Target, the SnoaL-like domain-containing protein from Sphingomonadaceae: MTVSGLTDREQIYDLKVRYGRAVDTYDTDLMRSCFTEGATWRYDPIGGEGQLMRGWDEFSIFWAQMQEPMQCTHQFTNFTFDIQGDDAAYSCLLLAQHWPRDADFAGGKVPLFTVGGRYDSRARRTKSGWRIYEHRETTLWECGEAGAIWGQSG
Starting nanobody and first baseline (the best design so far), numbered sequentially along the chain: QVKLQQSGGGLVQPGGSLRLSCAASESISGRYTVGWYRQAPGNQRELVATINYNGRLNYADSVKGRFTISRDNAKNTVYLQMNNLEPGDTAVYYCNLFLLLGYINFSQYWGQGTQVTVSS

Computed backbone of the complex, before any changes:
């Protein structure tokens, strides 16, 4: 949406905020609205490369399996943009906190898992606004109890 | 590595039925999500049906009521029963196993593909 006088960089920033809201509220329709039909996703672990997922149907399995057991918050900072007409690359830093969906904070101890990461992604202008078509997250550091949320570790 | 061997498929008239099988080289019990995808020429691979690790079923709208996914953990095999087949179901069908290993860490395995052709 360009109607409100936002620059392209502001619109891409709002797109990333929409992505963050979708992941933090486990809103699958909102998440899908952030991407082109043929988008790709890759999540690189510390010191390695993740597997490429192509199109929503491949991503949706990963999305559900990551999201069903958890609640989370995602914070994005330090954006950079390279905008060339209808195509853009952007990067930002990530600070994300995760905890079990059924956590009882009134009961005290809640296992937490924290990620510091970086997004390096590409977006393109479509008739419906800017959409992500290459989504890459790199985990730079992590700490806490991932096993309490997602179970097995290899 | 898990190996997936598919069988079934073939040529069938509209309204007909086929059953696809996908045998895994090791146990698929536990936290695997199992599924079937298909790809027609010139198109992206699309989801047909899954059973997630909690047993929850999911079907593409285009196949609901006609296709049934099932698994036999004792035989390490996933099935897709396809009834009332339509020409739009013509595609190569792939079985898939997905295992989440932790935060963003997963393993995924694909079968070799099985052609299904629905034509009069």
């Amino acid at each position: 949406m360009t109607v409100s006088g936002l620059t392209d960089r502001e619109q891409i920033y709002d797109l990333k905020v929409r992505y963050g809201r979708a992941v933090d509220t486990y809103d699958t329709d909102l998440m899908r609205s952030c991407f082109t039909e043929g988008a790709t996703w890759r999540y690189d672990p510390i010191g390695g490369e993740g597997q490429l997922m192509r199109g929503w149907d491949e991503f949706s399995i990963f999305w559900a399996q990551m999201q069903e057991p958890m609640q989370c918050t995602h914070q994005f900072t330090n954006f950079t943009f390279d905008i060339q007409g209808d195509d853009a690359a952007y990067s930002c830093l990530l600070l994300a906190q995760h905890w079990p969906r059924d956590a009882d904070f009134a009961g005290g101890k809640v296992p937490l898992f924290t990620v510091g990461g970086r997004y390096d992604s590409r977006a393109r202008r479509t008739k419906s606004g800017w959409r992500i078509y290459e989504h890459r997250e790199t985990t730079l550091w992590e700490c806490g109890e991932a096993g309490a949320i997602w179970g097995q570790s290899g | 590595q898990v190996k997936l061997q598919q069988s079934g498929g073939g040529l069938v008239q509209p309204g007909g039925s086929l059953r696809l099988s996908c045998a895994a080289s090791e146990s698929i019990s536990g936290r695997y999500t199992v599924g079937w995808y298909r790809q027609a020429p010139g198109n992206q691979r699309e989801l047909v049906a899954t059973i997630n690790y909690n047993g929850r079923l999911n079907y593409a709208d285009s196949v609901k009521g006609r296709f049934t996914i099932s698994r036999d953990n004792a035989k390490n095999t996933v099935y897709l029963q396809m009834n009332n087949l339509e020409p739009g179901d013509t595609a190569v069908y792939y079985c898939n196993l997905f295992l989440l290993l932790g935060y963003i860490n997963f393993s995924q395995y694909w079968g070799q593909g099985t052609q299904v052709t629905v034509s009069s």
All structures and rankings here are computed predictions, not laboratory measurements.

## Step 1: R31M/F106P/S107D

What happens when R31M in the nanobody's first binding loop (CDR1) joins F106P/S107D in its third (CDR3)? The set ranks worse, and the baseline stays as it was. R31's side chain hydrogen-bonds the backbone of target W150; M31 finds no steady contact. F106 rests against target Q51, M53 and F62, and its backbone hydrogen-bonds Q51; P106 keeps only M53 and F62. D107 grazes Q51, as S107 did. The pose shifts, and Y103 loses its hydrogen bond to target E137. Lost polar contacts may explain the drop, but the three shares can't be separated.

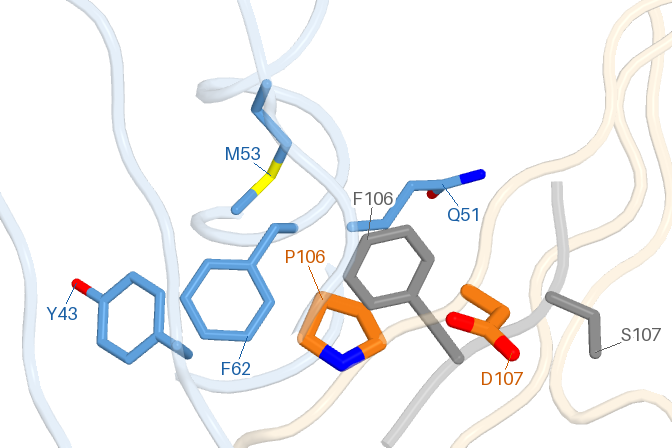
F106P and S107D near target residues Y43, Q51, M53 and F62, with the old side chains gray, the new ones orange and the target's blue. Each close-up shows one of several predicted models, with close polar atoms joined by dashes; the discussion ignores those that don't recur across predictions.

## Step 2: Y103D/F106G/S107G

Can CDR3 take an aspartate at 103 and glycines at 106 and 107? The predicted effect is strongly negative, so the baseline is kept. Y103 lies against target M66, F113, V115 and W150 and hydrogen-bonds E137, while F106 covers Q51, M53 and F62. The changed design has no pose firm enough to read, so its contacts can't be compared. One likely problem is charge: D103 would bring a negative group to a site beside the negative E137.

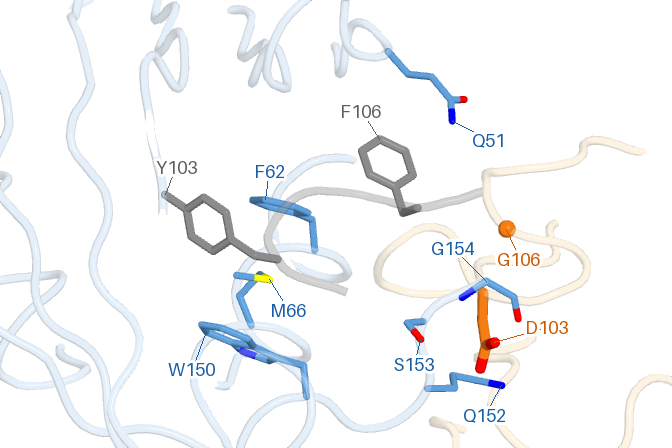
Y103D and F106G laid onto the earlier design's pose, near target residues Q51, F62, M66, W150, Q152, S153 and G154.

## Step 3: Y53L/F98L/L100M/L101I

How does the baseline respond to Y53L in the second loop (CDR2) with F98L/L100M/L101I in CDR3? It is expected to lose affinity, and none of the four is carried forward. Yet L53 now rests on target Q65, which Y53 only grazed, and L98 keeps F98's contacts with I61, F62 and Q65. M100 exchanges W150 for F62, and the backbones of M100 and I101 both hydrogen-bond Q152. F106's backbone loses its bond to Q51. With so much kept or gained, the contacts don't clearly explain the result.

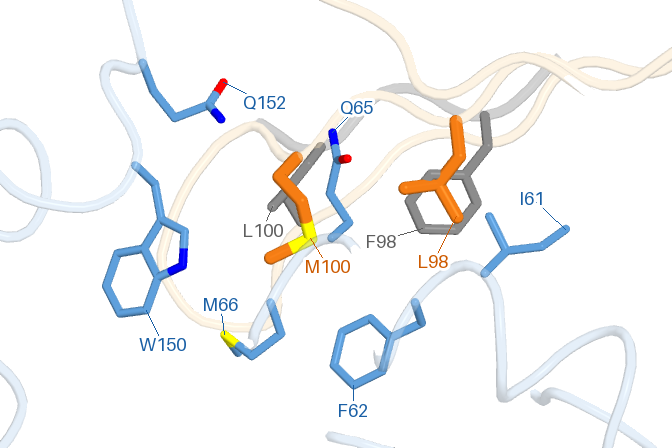
F98L and L100M near target residues I61, F62, Q65, M66, W150 and Q152.

## Step 4: R31Y/Y53N/L100M/I104G

What do R31Y in CDR1, Y53N in CDR2 and L100M/I104G in CDR3 do together? They are predicted to diminish binding, and the baseline is unchanged. Y31 has no steady contact, though N53's side chain gains a hydrogen bond to the backbone of target W150. M100 keeps M66 and W150 but leaves Q65. I104 sits against Y43, P45 and F62, whereas G104 only brushes Y43. Having no side chain, glycine probably leaves that largely greasy patch uncovered, which may be part of the cost.

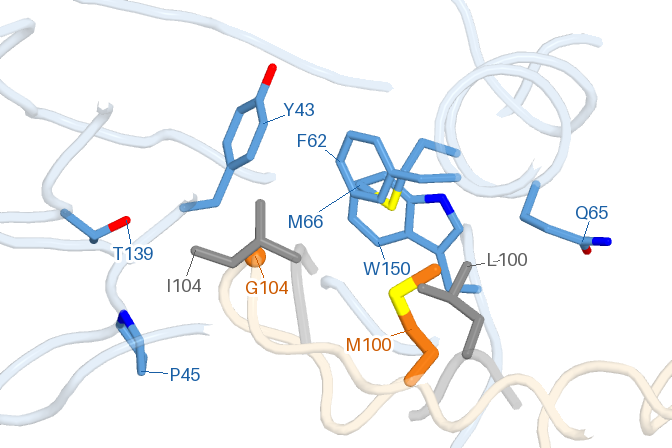
L100M and I104G near target residues Y43, P45, F62, Q65, M66, T139 and W150.

## Step 5: N54R/I104A/Q108W

Does the baseline gain or lose from N54R in CDR2 with I104A/Q108W in CDR3? The trio ranks better and becomes the new baseline. A104 still covers target Y43 and F62, giving up P45. W108 leans on E58, where Q108 had no steady contact; R54, like N54, has none. Unchanged R31 gains contacts with Q65, I149 and W150, while Y37 in the framework leaves I61. The larger side chain at 108 may help by adding contact, but the three changes arrive together.

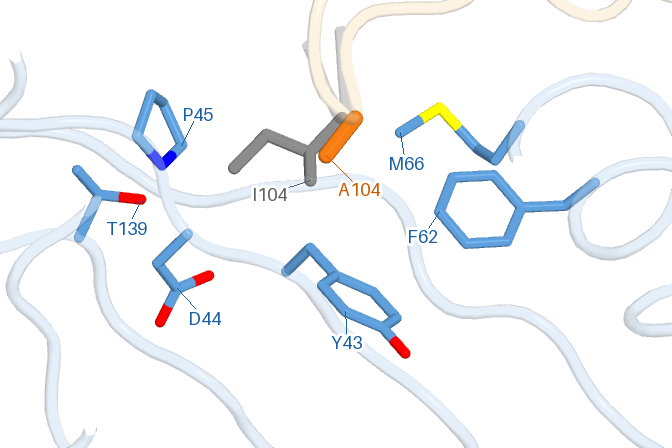
I104A near target residues Y43, D44, P45, F62, M66 and T139.

## Step 6: L57T/F98H/N105R/S107E

What follows from L57T in CDR2 and F98H/N105R/S107E in CDR3? The predicted effect is positive, and all four join the baseline. H98 keeps F98's contacts with target I61, F62 and Q65 and adds hydrogen bonds to Q65 from both backbone and side chain. T57 and R105 have no steady contact, E107 just grazes Q51, and unchanged T50 now rests on I61. A plausible reason is that histidine is both aromatic and polar, so it suits a spot with greasy neighbors and a glutamine.

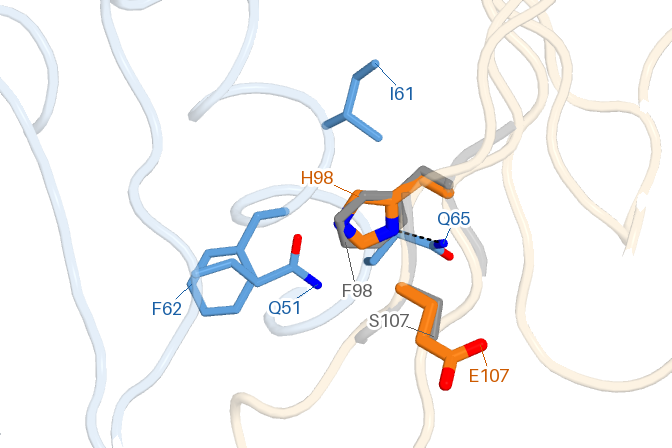
F98H and S107E near target residues Q51, I61, F62 and Q65.

## Step 7: L100I/L101F/A104I/E107Y

Can CDR3 carry L100I/L101F/A104I/E107Y? This set ranks far worse, and the baseline keeps its own residues. The contacts look generous: F101 reaches target S153 and G154, and I104 covers Y43, P45, F62 and M66, more than A104 does. I100, however, trades W150 for F62, and Y107 still only grazes Q51. Hydrogen bonds from F106's backbone to Q51 and from Y37 to the backbone of D57 disappear. Crowding by the bulkier side chains is possible, but the contacts don't settle it.

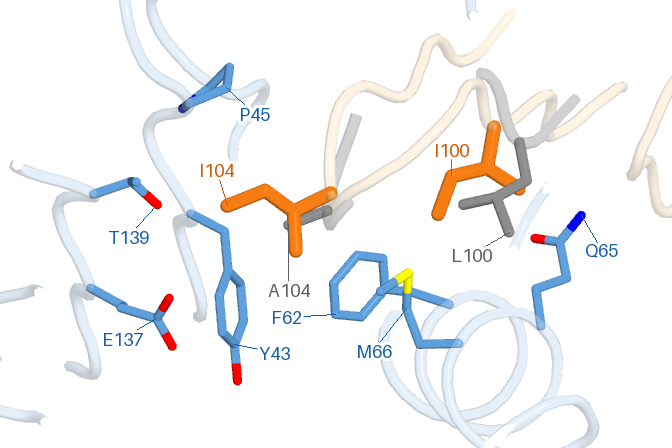
L100I and A104I near target residues Y43, P45, F62, Q65, M66, E137 and T139.

## Step 8: Y53H/R56K/H98F

How does the design fare with Y53H/R56K in CDR2 and H98F in CDR3? A large loss of affinity is expected, so the baseline stands. K56 forms a salt bridge with target E68, which R56 merely grazed, and H53 is as idle as Y53. F98 holds on to I61, F62 and Q65 but loses both of H98's hydrogen bonds to Q65. R31 also lets go of P69, I149 and W150. Losing a polar side chain beside Q65 is a likely part of the cost.

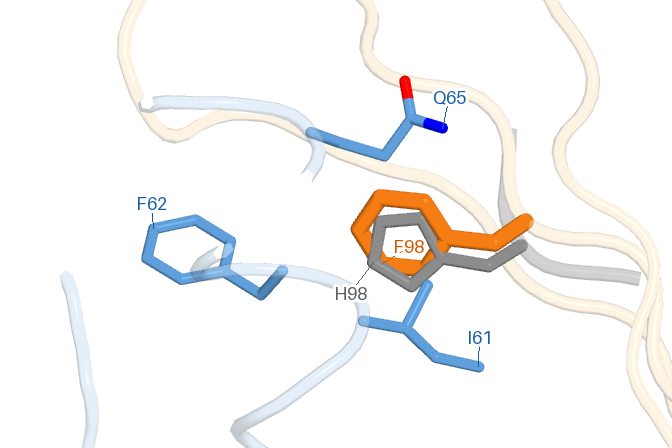
H98F near target residues I61, F62 and Q65.

## Step 9: Y53H/R56K/N58D/W108R

What if Y53H/R56K return, now with N58D in CDR2 and W108R in CDR3? The combination is predicted to boost binding and is the new baseline. R108 gives up W108's contact with target M53 for a salt bridge with E58 and a side-chain hydrogen bond to the backbone of L52. K56 and R54 both pair with E68, and E107 now hydrogen-bonds Q51. H53 and D58 touch nothing steadily. Positive charge facing negative glutamates is the likely benefit. The result also casts more suspicion on H98F in step 8, though N58D and W108R differ too.

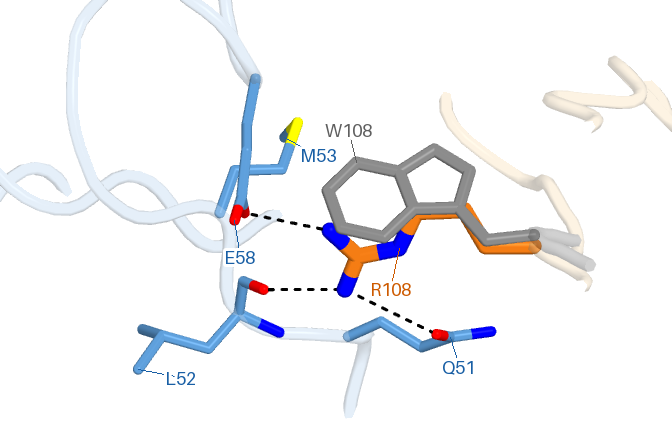
W108R near target residues Q51, L52, M53 and E58.

## Step 10: Y32Q/L100M/Y103T/R108Y

Will Y32Q in CDR1 work with L100M/Y103T/R108Y in CDR3? It is predicted to be very harmful, and nothing is carried forward. T103 abandons target M66, H98, F113, V115, W150 and the bond to E137, just brushing E142. M100 grazes only Q65, as does Q32. Y108 still hydrogen-bonds E58 and covers Q51 and M53, but has no charge to offer. Threonine is probably too small to replace the tyrosine at 103.

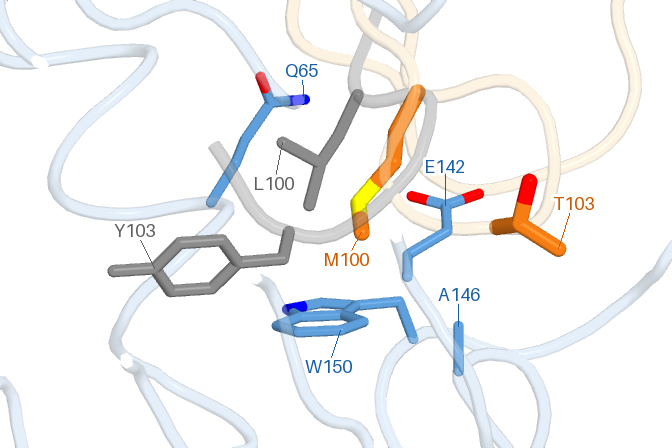
Y103T and L100M, with the old binder laid onto the new pose, near target residues Q65, E142, A146 and W150.

## Step 11: N52A/L101N/R108H

What do N52A in CDR2 and L101N/R108H in CDR3 change? The design ranks far worse than the baseline, which remains. H108 loses the salt bridge with target E58 and the bond to L52's backbone, though its own backbone now bonds Q51. A52 and N101 lose light touches on E68 and S153. Elsewhere, R54 loses E68 and E107 loses Q51. Histidine carries positive charge less reliably than arginine, which may matter opposite E58.

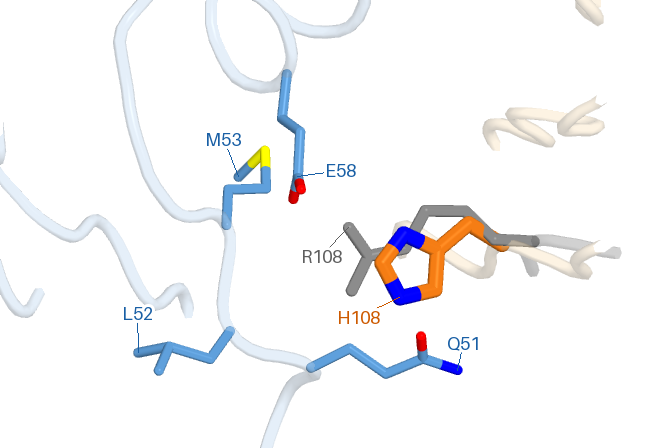
R108H near target residues Q51, L52, M53 and E58.

## Step 12: N52H/N96Q/L101M/R108I

Could N52H in CDR2 and N96Q/L101M/R108I in CDR3 suit the target? They rank worse as a set, leaving the baseline alone. H52, Q96 and M101 make only light touches, much as before. I108 grazes target Q51 and loses R108's links to E58 and L52. R31 gains a salt bridge with E68 just as K56 loses its own, and E107 lets go of Q51. An uncharged isoleucine can't answer E58's charge, a likely weakness.

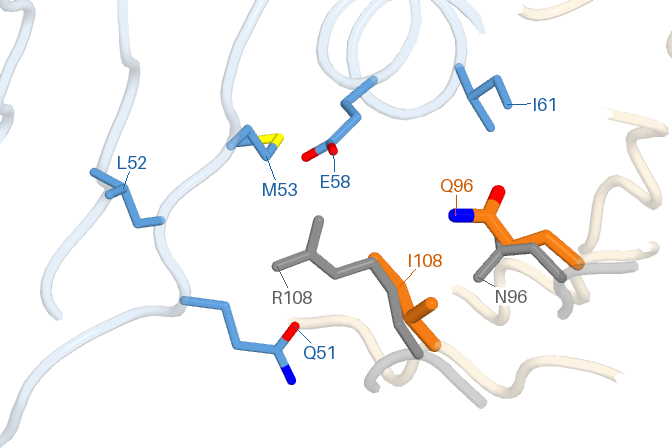
N96Q and R108I near target residues Q51, L52, M53, E58 and I61.

## Step 13: N96G/A104R/R108L

Is an arginine at 104 useful when N96G and R108L, also in CDR3, come with it? The predicted effect is negative, and the baseline holds. R104 covers target Y43, F62 and M66 and forms a salt bridge with E137. But L108 only grazes Q51 and E58, G96 loses a light touch on I61, and the side chains of T33 and H98 lose their hydrogen bonds to Q65. The new charge pair perhaps fails to repay these polar losses.

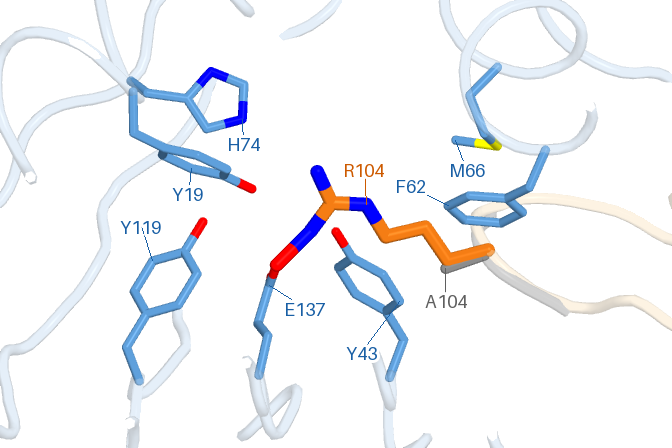
A104R near target residues Y19, Y43, F62, M66, H74, Y119 and E137.

## Step 14: T33A/Y103F/F106T/E107D

What happens with T33A in CDR1 and Y103F/F106T/E107D in CDR3? Binding is predicted to diminish sharply, so the baseline is retained. F103 keeps every packing contact of Y103 but loses the hydrogen bond to target E137. A33 gives up T33's bond to Q65, T106 keeps only F62, and D107 merely grazes Q51. R54's salt bridge with E68 goes too. The combined loss of polar contacts is a reasonable explanation, with no single change isolated.

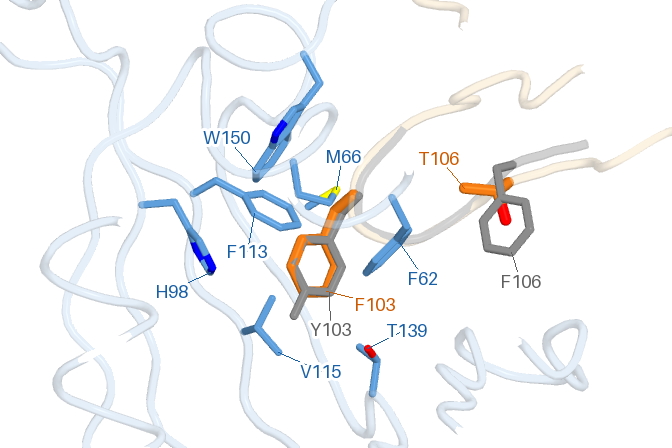
Y103F and F106T near target residues F62, M66, H98, F113, V115, T139 and W150.

## Step 15: T50H/N96V/L100F/L101M

How do T50H in CDR2 and N96V/L100F/L101M in CDR3 perform? Far worse than the baseline, which doesn't change. F100 covers target Q65, M66 and W150 just as L100 does, and M101 still makes only light contact. H50 loses I61, and V96 no longer grazes it. The unchanged H98 loses F62 and both hydrogen bonds to Q65, a disturbance that may account for some of the drop.

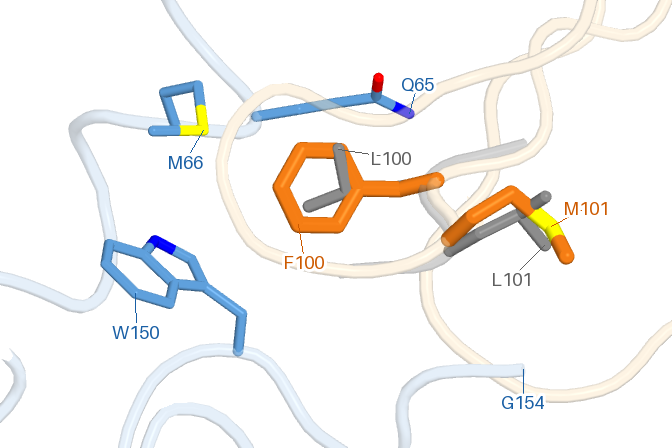
L100F and L101M near target residues Q65, M66, W150 and G154.

## Step 16: R31K/Y32L/T33N/L100K

Can CDR1 be rewritten as R31K/Y32L/T33N while CDR3 takes L100K? The set is predicted to be very harmful, and the baseline is kept. In that baseline, R31 rests on target P69, T33 touches I61 and hydrogen-bonds Q65, and L100 covers Q65, M66 and W150. The new pose is too uncertain to show what replaces them. A charged lysine probably suits the greasy surface of M66 and W150 poorly.

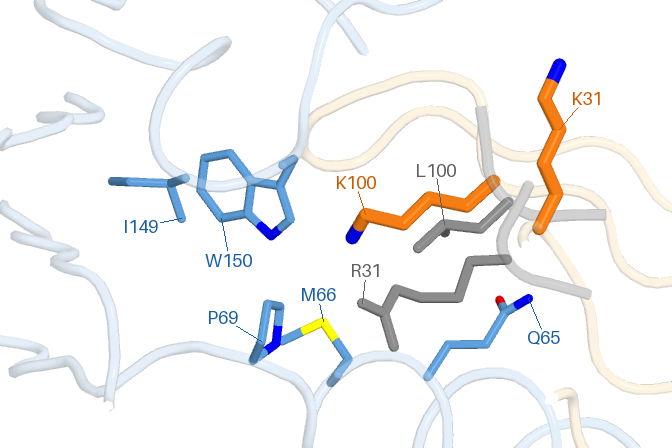
R31K and L100K near target residues Q65, M66, P69, I149 and W150.

## Step 17: H98F/L100G/Y103R

Does an arginine at 103 work alongside H98F and L100G, all in CDR3? The design ranks worse, and the baseline remains. R103 keeps Y103's packing and gains a salt bridge with target E137 and a hydrogen bond to the target's own H98. Meanwhile, F98 loses the binder histidine's bonds to Q65, and G100 touches nothing steadily. R54 loses E68, and E107 loses Q51. Glycine's missing side chain is one likely cost.

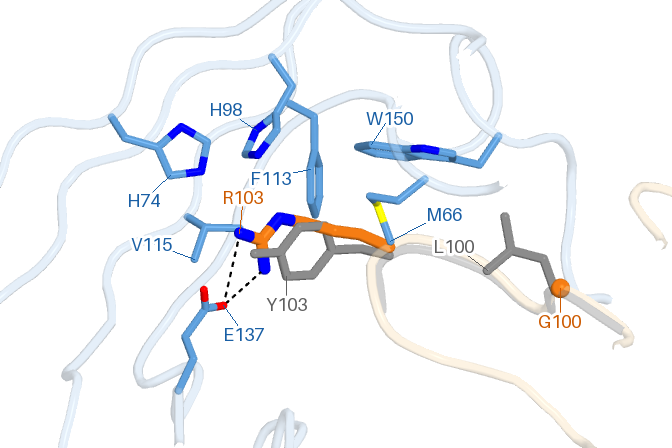
L100G and Y103R near target residues M66, H74, H98, F113, V115, E137 and W150.

The baseline set in step 9 is therefore the overall best, predicted to be far better than the start.

Final design: QVKLQQSGGGLVQPGGSLRLSCAASESISGRYTVGWYRQAPGNQRELVATINHRGKTDYADSVKGRFTISRDNAKNTVYLQMNNLEPGDTAVYYCNLHLLLGYARFERYWGQGTQVTVSS

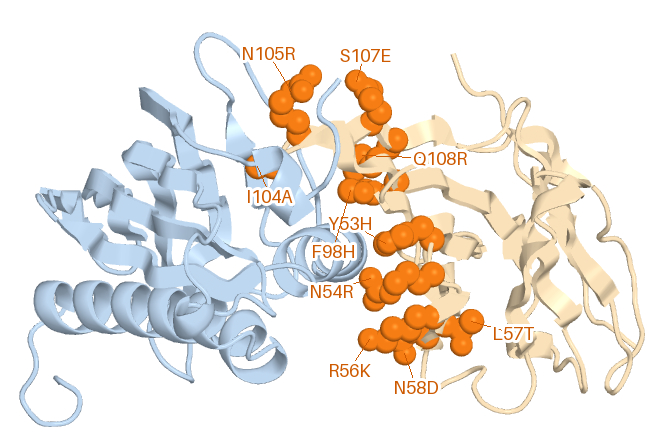
The whole final complex, with the target pale blue, the binder pale orange and the side chains that differ from the start as orange spheres.

## What this target wants from a binder

The predictions favor positive side chains facing the target's glutamates: R108 toward E58, and R54 and K56 toward E68. Tyrosine, histidine, isoleucine and leucine at 108 all appear in losing sets.

CDR3 supplies most of the rest. Position 98 seems to want an aromatic side chain that can also hydrogen-bond Q65, as histidine does. Position 103 favors tyrosine, which combines broad packing with a bond to E137; aspartate, threonine, phenylalanine and arginine all fall in losing sets. Leucine at 100 and phenylalanine at 106 cover greasy surface, and no replacement tried at either ranks better. Position 104 favors small alanine over glycine, isoleucine or arginine, while E107 and CDR1's T33 add polar contacts to Q51 and Q65.

The predictions advise against negative charge near E137, lost polar partners at Q65, and trusting extra contacts alone. Because changes always come in groups, these preferences are inferences, not isolated effects.